The target was the tail assembly chaperone from Eggerthellaceae.

Target sequence: MAKIIAFGKLFEPLDIELGDETVHARIDLRDSSVNKNWELLRSSREKMEAIQEAGKALESACGPEADKIAKDMADLMRPAICGAIGEQSYLEILVACGDGEPVQPEEANMVMALVFSEIEVAIIDRIKAFKDHKAAHYLKEIANAQPEPHKA

Starting minibinder sequence: RRRRRRRIKLKHPWFFRPEFFSYADQFKFFDMVFDIMNARVPIRFNDDDDDEELEEKLEKLSEDFEKYMEELYERAQARRRRRRRRRRRRRR

The two are predicted to dock like this:
Amino acid sequence: MAKIIAFGKLFEPLDIELGDETVHARIDLRDSSVNKNWELLRSSREKMEAIQEAGKALESACGPEADKIAKDMADLMRPAICGAIGEQSYLEILVACGDGEPVQPEEANMVMALVFSEIEVAIIDRIKAFKDHKAAHYLKEIANAQPEPHKA
Amino acid sequence: RRRRRRRIKLKHPWFFRPEFFSYADQFKFFDMVFDIMNARVPIRFNDDDDDEELEEKLEKLSEDFEKYMEELYERAQARRRRRRRRRRRRRR
């Protein structure tokens, strides 16, 4: 199916309910964006995992070191999340975490980790659905191209 | 039967603030989230994993995470109550 056909959503809703407030974000799944967003999320997660592993080697983080780790995690998540759902939605999450006033990014790390995770799943689900569609189409083409069932 | 809309639902976002978590709790939270992310969306392509094995692993991780979140909420709620008492006695 190489013709002009709408495949799935270009933007997928992500509703983030935080107490009495809901942020209505949209995950950018357009073909022009999805690979860039995927690469940024993957790169950020690799770096976050490296930071986390280094923190385990210290056995326990002290106050200043734990504060630095929190800021580094936020700095890694922010570009990836903003790339996928936009800066406005990112800010709205910070405001929702602070009861109407934005918290610092590092104060929302645990909420943002959940947001980050759902964005990754949405992107990989998009990529898997695209691959499954191509595979089903290709199998139909192969079946139609075999007009002689019993020759060898 | 399953909802297809993506949703994050946190009834009590206040307990995710860092003043209600030890640093060890925060590290454990991230470890569990990364384990779940790696089961759902591998960074490194280990495409030898069986789909059934991944589903079993994810189910166990999800159960462990949910149990941990309940424990975390209870501890955070107790800390919130203590902080409210201290603030009534101390001014800043």

All structures and outcomes here were predicted by a model, not measured, and real binding may differ.

## Variant 1: N38W and L72W

The N38W/L72W variant was predicted to associate less readily than the starting design, which remained the template for further mutations. In the binder's first helix, N38 had hydrogen-bonded to target R45 and E49. Tryptophan lay against both but bonded only to E49, and nearby binder F34 and V41 lost contacts. In the second helix, L72 had grazed target M110, while W72 made no lasting contact. A bulky ring may have crowded the polar site at 38, but neither mutation was tested alone.

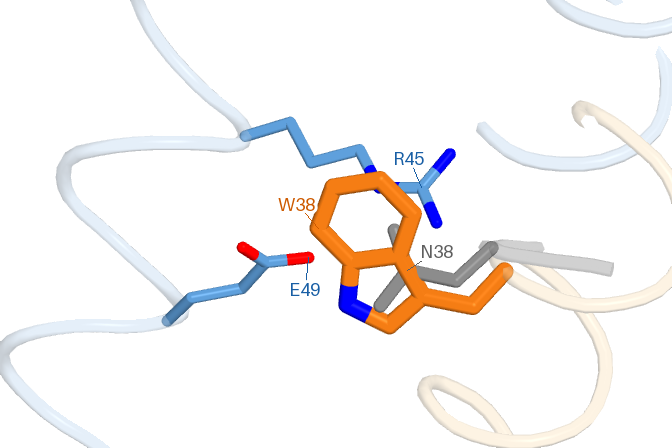
Close-up of N38W, with the old side chain gray, the new one orange, and target R45 and E49 blue. The close-ups each come from a single predicted structure, whose polar contacts are dashed; the text counts only contacts that most of the models share.

## Variant 2: F27Q

F27Q looked like a better binder than the template in the prediction, and was carried forward. In the first helix, F27 had rested against target Q52, G55 and I69. Glutamine gave up that packing, kept the hydrogen bond from its own backbone to Q52, and added one to the backbone of G55. Binder Y23 now reached target G55 and I69, and binder R40 bonded to target S117. Accessible target backbone probably suited an amide better than a ring that could only cover it.

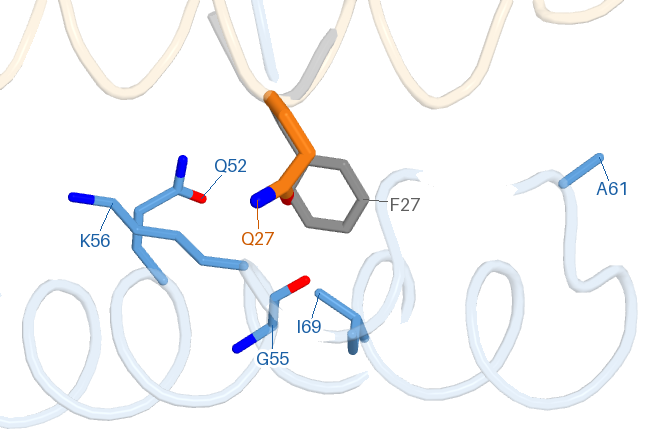
F27Q with target Q52, G55, K56, A61 and I69.

## Variant 3: P18Y and F34H

With P18Y and F34H, the modelled interface was likely worse than the template's, and both were dropped. In the loop before the first helix, Y18 kept proline's contact with target E107 and added A70 and E106. Within that helix, F34 had lain against target M48, E49 and Q52, whereas histidine engaged only E49, partly through a hydrogen bond. Binder N38 lost its own bond to E49. Reduced nonpolar coverage was a plausible cost, although P18Y may have contributed.

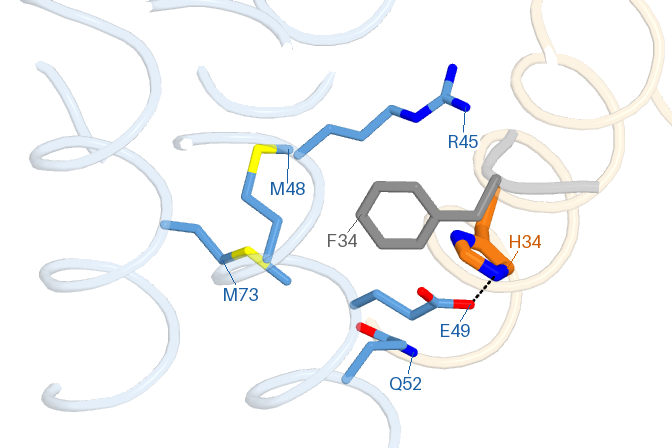
F34H among target R45, M48, E49, Q52 and M73.

## Variant 4: I8V

When evaluated, I8V was expected to bind about as strongly as the template, which stayed in place. This residue in the binder's strand paired its backbone with target D15 and E17. Valine preserved that pairing and the packing against target I16, L114, V115 and E118, but no longer reached L14. A slightly smaller branched side chain apparently sufficed in this largely hydrophobic site.

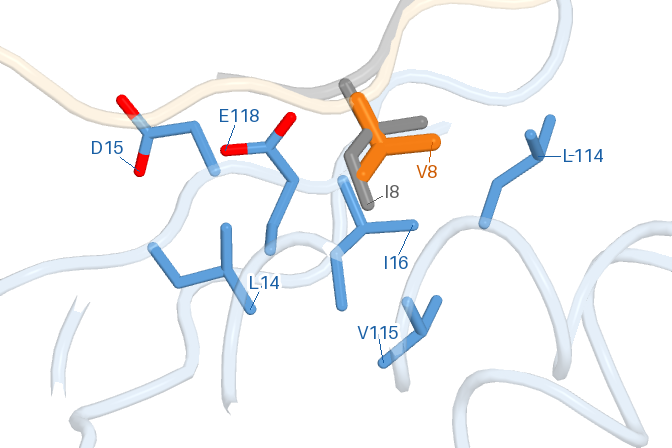
I8V with target L14, D15, I16, L114, V115 and E118.

## Variant 5: R5N

With R5N, predicted binding was essentially unchanged from the template, so arginine stayed. Just before the binder's strand, R5 had touched target P13 and formed a salt bridge with D15. Asparagine kept the P13 contact and hydrogen-bonded to D15, suggesting that the charge was dispensable.

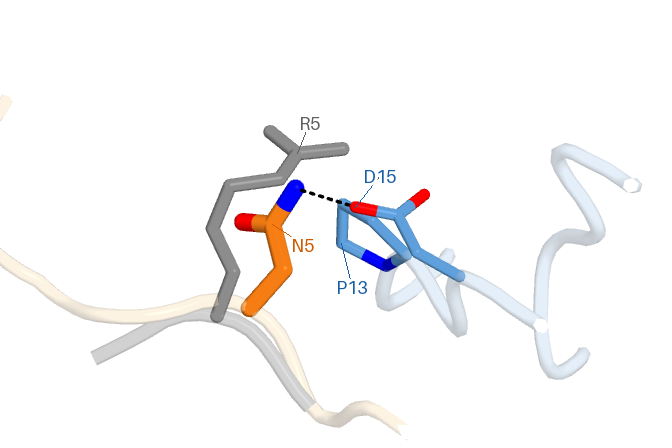
R5N beside target P13 and D15.

## Variant 6: R6Y and P18A

The R6Y/P18A variant was predicted to associate about as readily as the template, and the pair was not adopted. On the strand, R6 had formed salt bridges with target E12, E118 and D125. Tyrosine replaced these with a hydrogen bond to D125 and wider packing that took in target I27. In the loop, A18 exchanged packing against target E107 for a backbone hydrogen bond; unlike proline, alanine has an amide hydrogen to donate. The mutations could have been individually neutral or could have cancelled out.

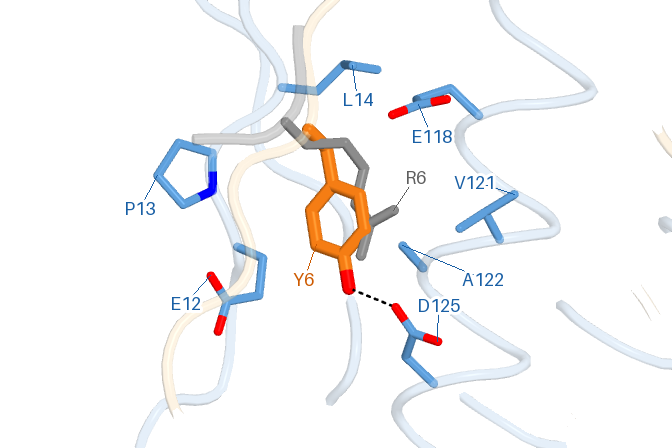
R6Y with target E12, L14, E118, V121, A122 and D125.

## Variant 7: R1Q

In the model, R1Q looked like neither a better nor a worse binder than the template, and was set aside. Neither side chain held a stable target contact from the binder's N-terminal tip.

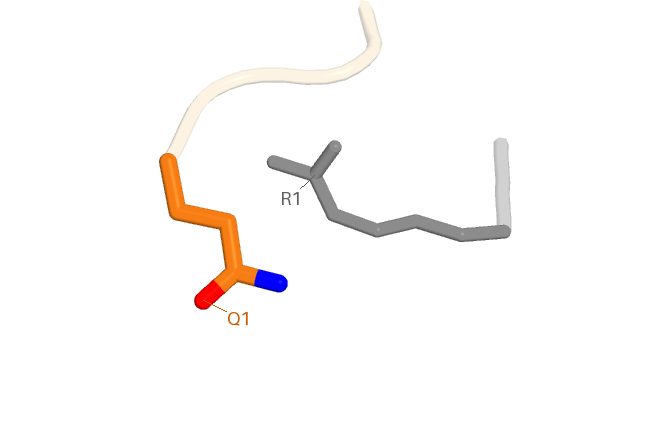
R1Q, with the old binder laid onto the new pose and no target residue near enough to draw.

## Variant 8: R2E

The computed interface of R2E was likely on a par with the template's, and R2 was retained. Neither residue in this terminal loop engaged the target steadily. Elsewhere, binder Y23 lost its hydrogen bond to the backbone of target G55, without evident cost.

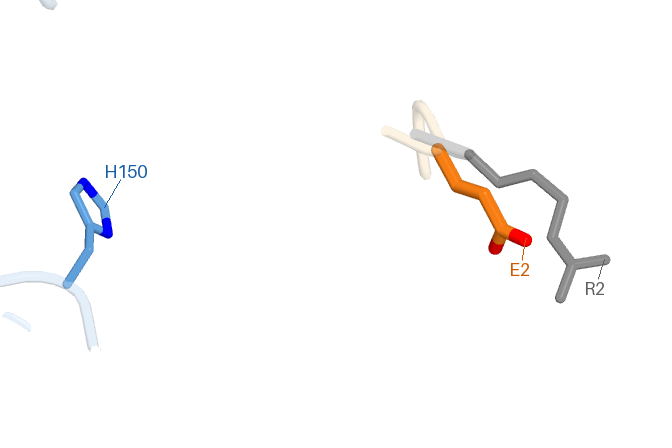
R2E with target H150.

## Variant 9: F21K and F34L

Evaluated together, F21K and F34L were predicted to give weaker binding than the template, and were discarded. Loop residue F21 had leaned on target M110; lysine found no steady partner, and binder F16 also left M110. In the first helix, L34 still met target E49 and Q52 but missed M48. Each mutation removed an aromatic contact with a methionine, usually a favorable pairing, so either could have been responsible.

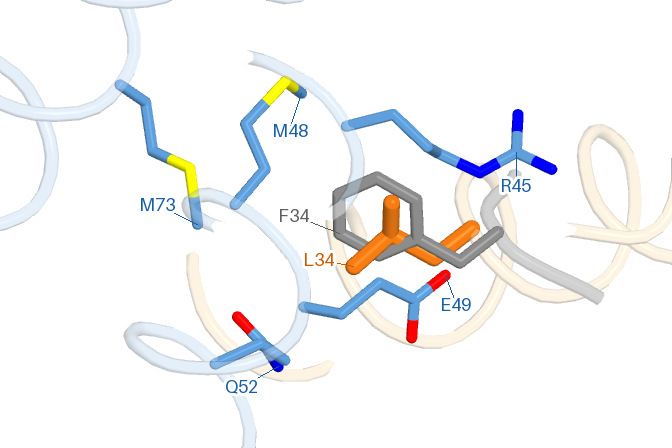
F34L among target R45, M48, E49, Q52 and M73.

## Variant 10: R5L and V41L

With R5L and V41L, expected binding stayed near that of the template, and neither was kept. Leucine at loop position 5 let go of target P13 and D15. Late in the first helix, V41 had touched target W38, E120 and V121, with its backbone bonded to R45; leucine lay against I124 instead. Binder F30 and M37 gained packing, perhaps offsetting the losses.

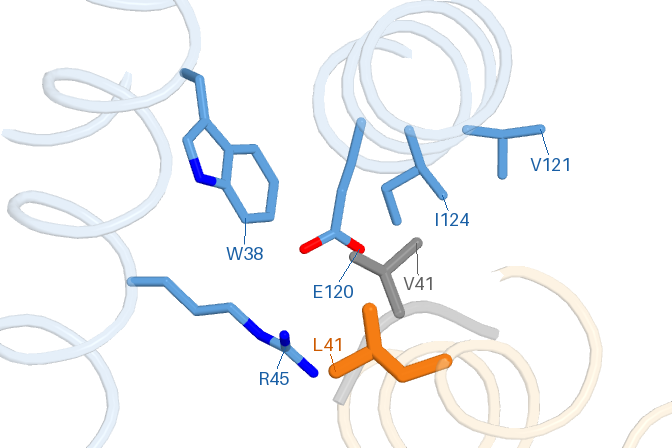
V41L with target W38, R45, E120, V121 and I124.

## Variant 11: Y23F

Y23F was predicted to associate about as readily as the template, so tyrosine stayed. Early in the first helix, removing the hydroxyl removed the hydrogen bond to the backbone of target G55. The ring still covered target L58, A66 and I69, and exchanged E59 for A61. The hydroxyl therefore seemed to add little.

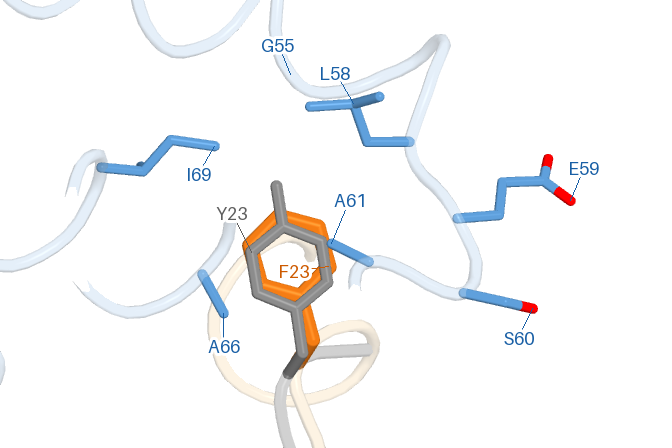
Y23F with target G55, L58, E59, A61, A66 and I69.

## Variant 12: I43E

I43E looked no better or worse than the template in the prediction, and was not retained. Near the end of the first helix, I43 had rested against target R42 and bonded to it through its backbone. Glutamate only brushed R42, forming no salt bridge despite the opposite charges. New packing of binder F45 against target K128 and K131 may have compensated.

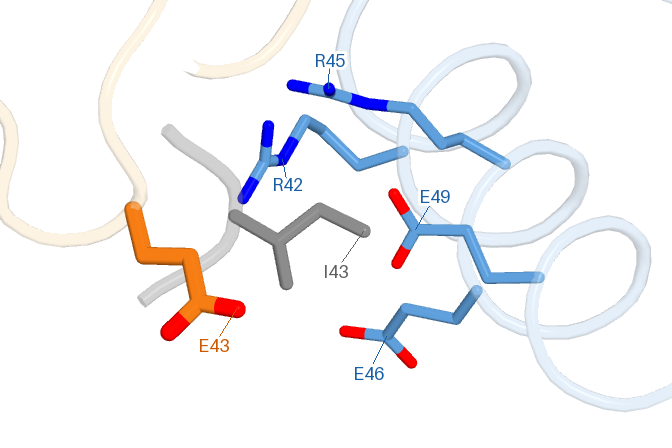
I43E with target R42, R45, E46 and E49.

## Variant 13: D51E

For D51E, the modelled interface was likely as good as the template's, and aspartate remained. Neither acid, in the loop between the helices, made a lasting target contact. Binder P42 and I43 lost backbone hydrogen bonds to target R42, suggesting that these mattered little.

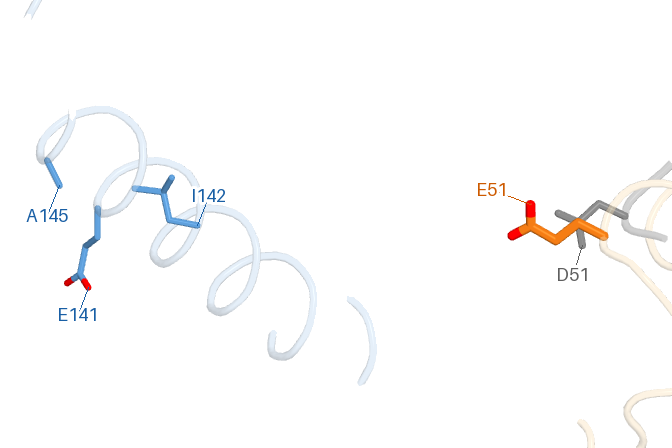
D51E with target E141, I142 and A145.

## Variant 14: D47L and D51M

On evaluation, D47L/D51M was expected to bind more weakly than the template, and was rejected. Neither loop aspartate had held the target steadily, nor did M51. L47 gained packing against target I127 and a backbone hydrogen bond to K131, while binder I43 lost its packing against target R42. The contacts did not explain the decline. Hydrophobic replacements may have unsettled this acidic loop.

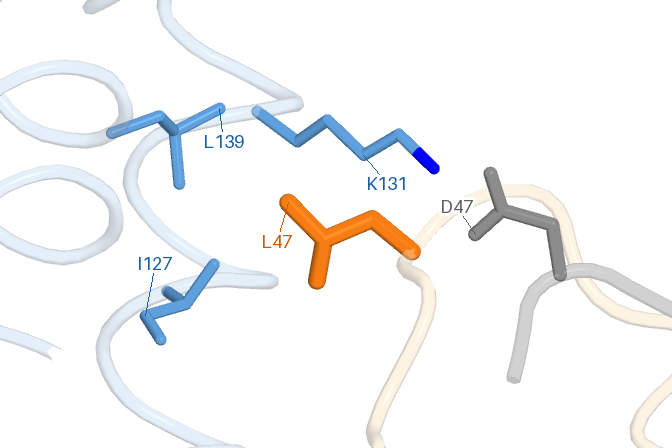
D47L with target I127, K131 and L139, the old binder laid onto the new pose.

## Variant 15: V41A

With V41A, predicted binding improved on the template, and the mutation joined F27Q in a new template. Alanine gave up valine's contacts with target W38, R45, E120 and V121, and merely grazed I124. Along the same helix, however, binder F30 reached target M77, binder M37 reached target E120, and binder R40 traded its salt bridge with target E118 for a bond to the backbone of S117.

A small side chain may have let the helix settle more favorably. Simply removing valine seemed an incomplete explanation, since R5L/V41L had produced similar gains at F30 and M37 without improving.

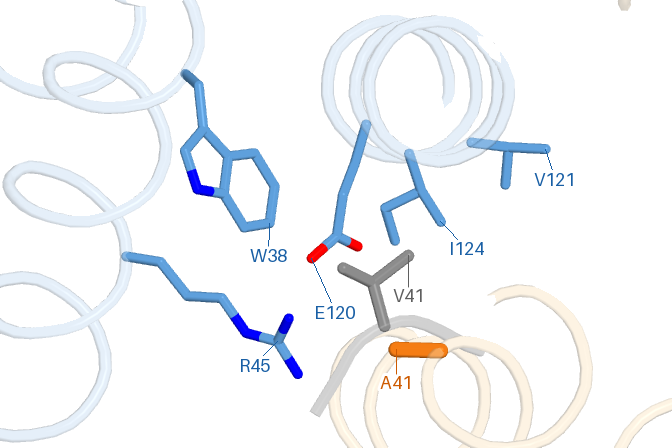
V41A with target W38, R45, E120, V121 and I124.

## Variant 16: R5P and F34Y

The R5P/F34Y variant was predicted to associate less readily than the template, and was dropped. Ahead of the strand, proline lost the contact with target P13 and the salt bridge to D15. In the first helix, Y34 hydrogen-bonded to target E49 and lay against R45 but left M48 and Q52, while binder F30 and M37 also lost packing.

Histidine, leucine and tyrosine at 34 had all lost target M48, each in a poorer variant. This pointed to a preference for phenylalanine, although a second mutation was always present.

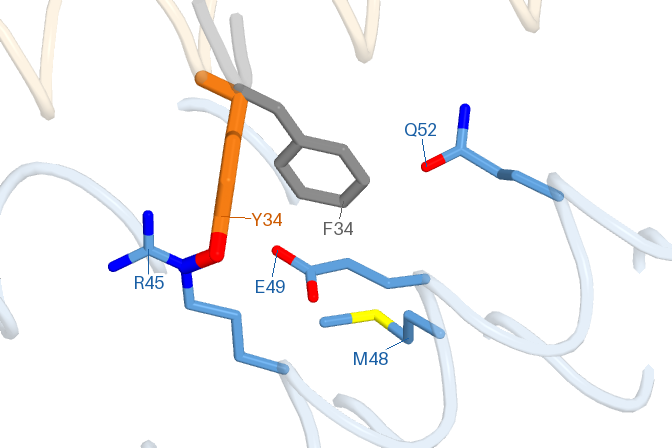
F34Y among target R45, M48, E49 and Q52.

## Variant 17: R6Y and R80Y

In the model, R6Y/R80Y looked like a better binder than the template, and both mutations were carried forward. On the strand, Y6 gave up salt bridges to target E12 and D125, hydrogen-bonded to D125, and added I27 and E118 to its packing partners. Binder R7 gained a backbone hydrogen bond to target E118. Position 80, in the second helix, had no stable target contact before or after.

The contacts suggested a useful fit for the ring at 6, yet R6Y had brought no gain alongside P18A on the earlier template. Its effect could not be separated from its partner mutations or the V41A background.

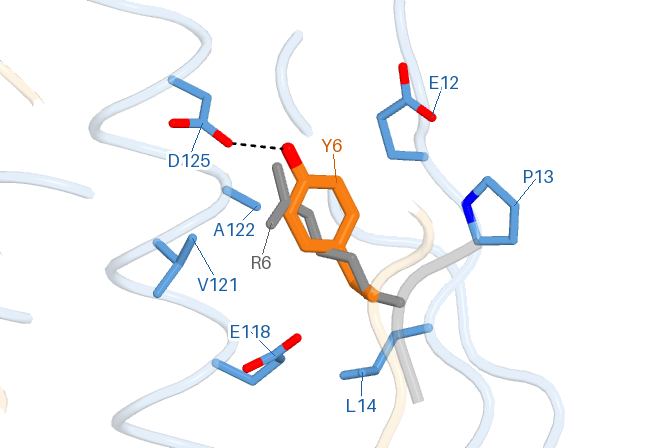
R6Y with target E12, L14, E118, V121, A122 and D125.

## Variant 18: P18V

The computed interface of P18V was likely equal to the template's, so proline stayed. Valine kept the loop's packing against target E107, added a backbone hydrogen bond to it and reached M110, while binder F30 lost target Q52. As in the variants containing P18Y and P18A, new local contacts came with no overall gain.

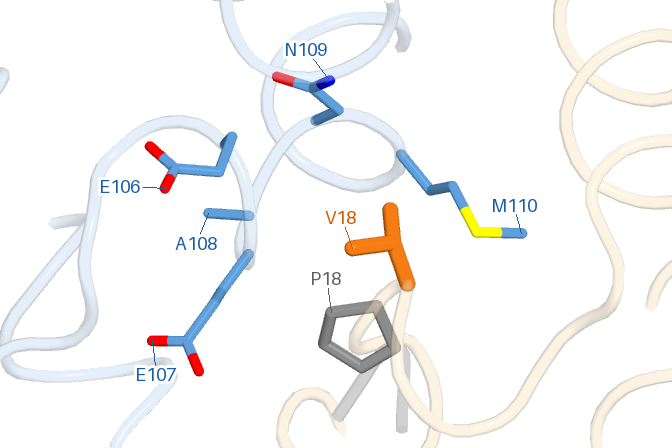
P18V with target E106, E107, A108, N109 and M110.

## What the predictions favored

The best design carried R6Y, F27Q, V41A and R80Y. It was predicted to be a far better binder than the start, with a confidently modelled interface.

Final sequence: RRRRRYRIKLKHPWFFRPEFFSYADQQKFFDMVFDIMNARAPIRFNDDDDDEELEEKLEKLSEDFEKYMEELYERAQARYRRRRRRRRRRRR

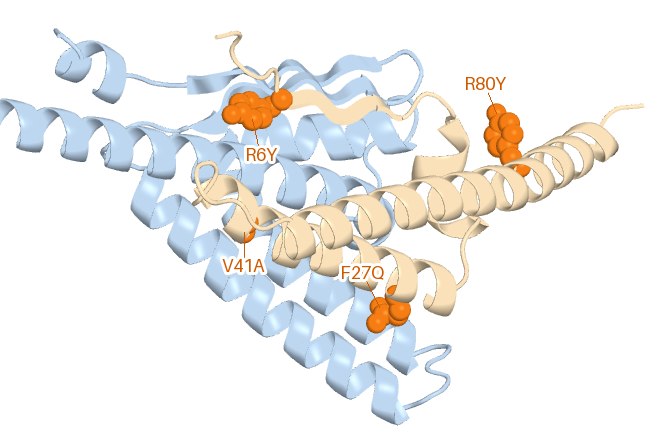
The whole final complex, with the target pale blue, the binder pale orange and the side chains changed from the start as orange spheres.

The predictions favored a binder strand whose backbone at positions 6, 8 and 10 paired with target D15, E17 and G19. Tyrosine fitted at 6, isoleucine or valine served at 8, and L10 covered target L18 and L114. Binder F15, F16, F21, F29 and F30 covered the nonpolar surface around target M110 to L114, while binder M37 lay against target F116. Most of these hydrophobic residues were never varied, so their importance was inferred from contacts.

Along the first helix, the favored pattern was an aromatic ring at 23, glutamine at 27, phenylalanine at 34 against target M48, asparagine at 38 bonding to target R45 and E49, and a small alanine at 41. Binder positions 1, 2, 5 and 43 tolerated polar replacements without benefit.

On the evidence of paired mutations, the predictions argued against replacing binder F34, putting a charge at 21, introducing tryptophans at 38 and 72, or making the acidic loop hydrophobic at 47 and 51. They favored side chains that preserved their neighbors' contacts with the target over bulk added for its own sake.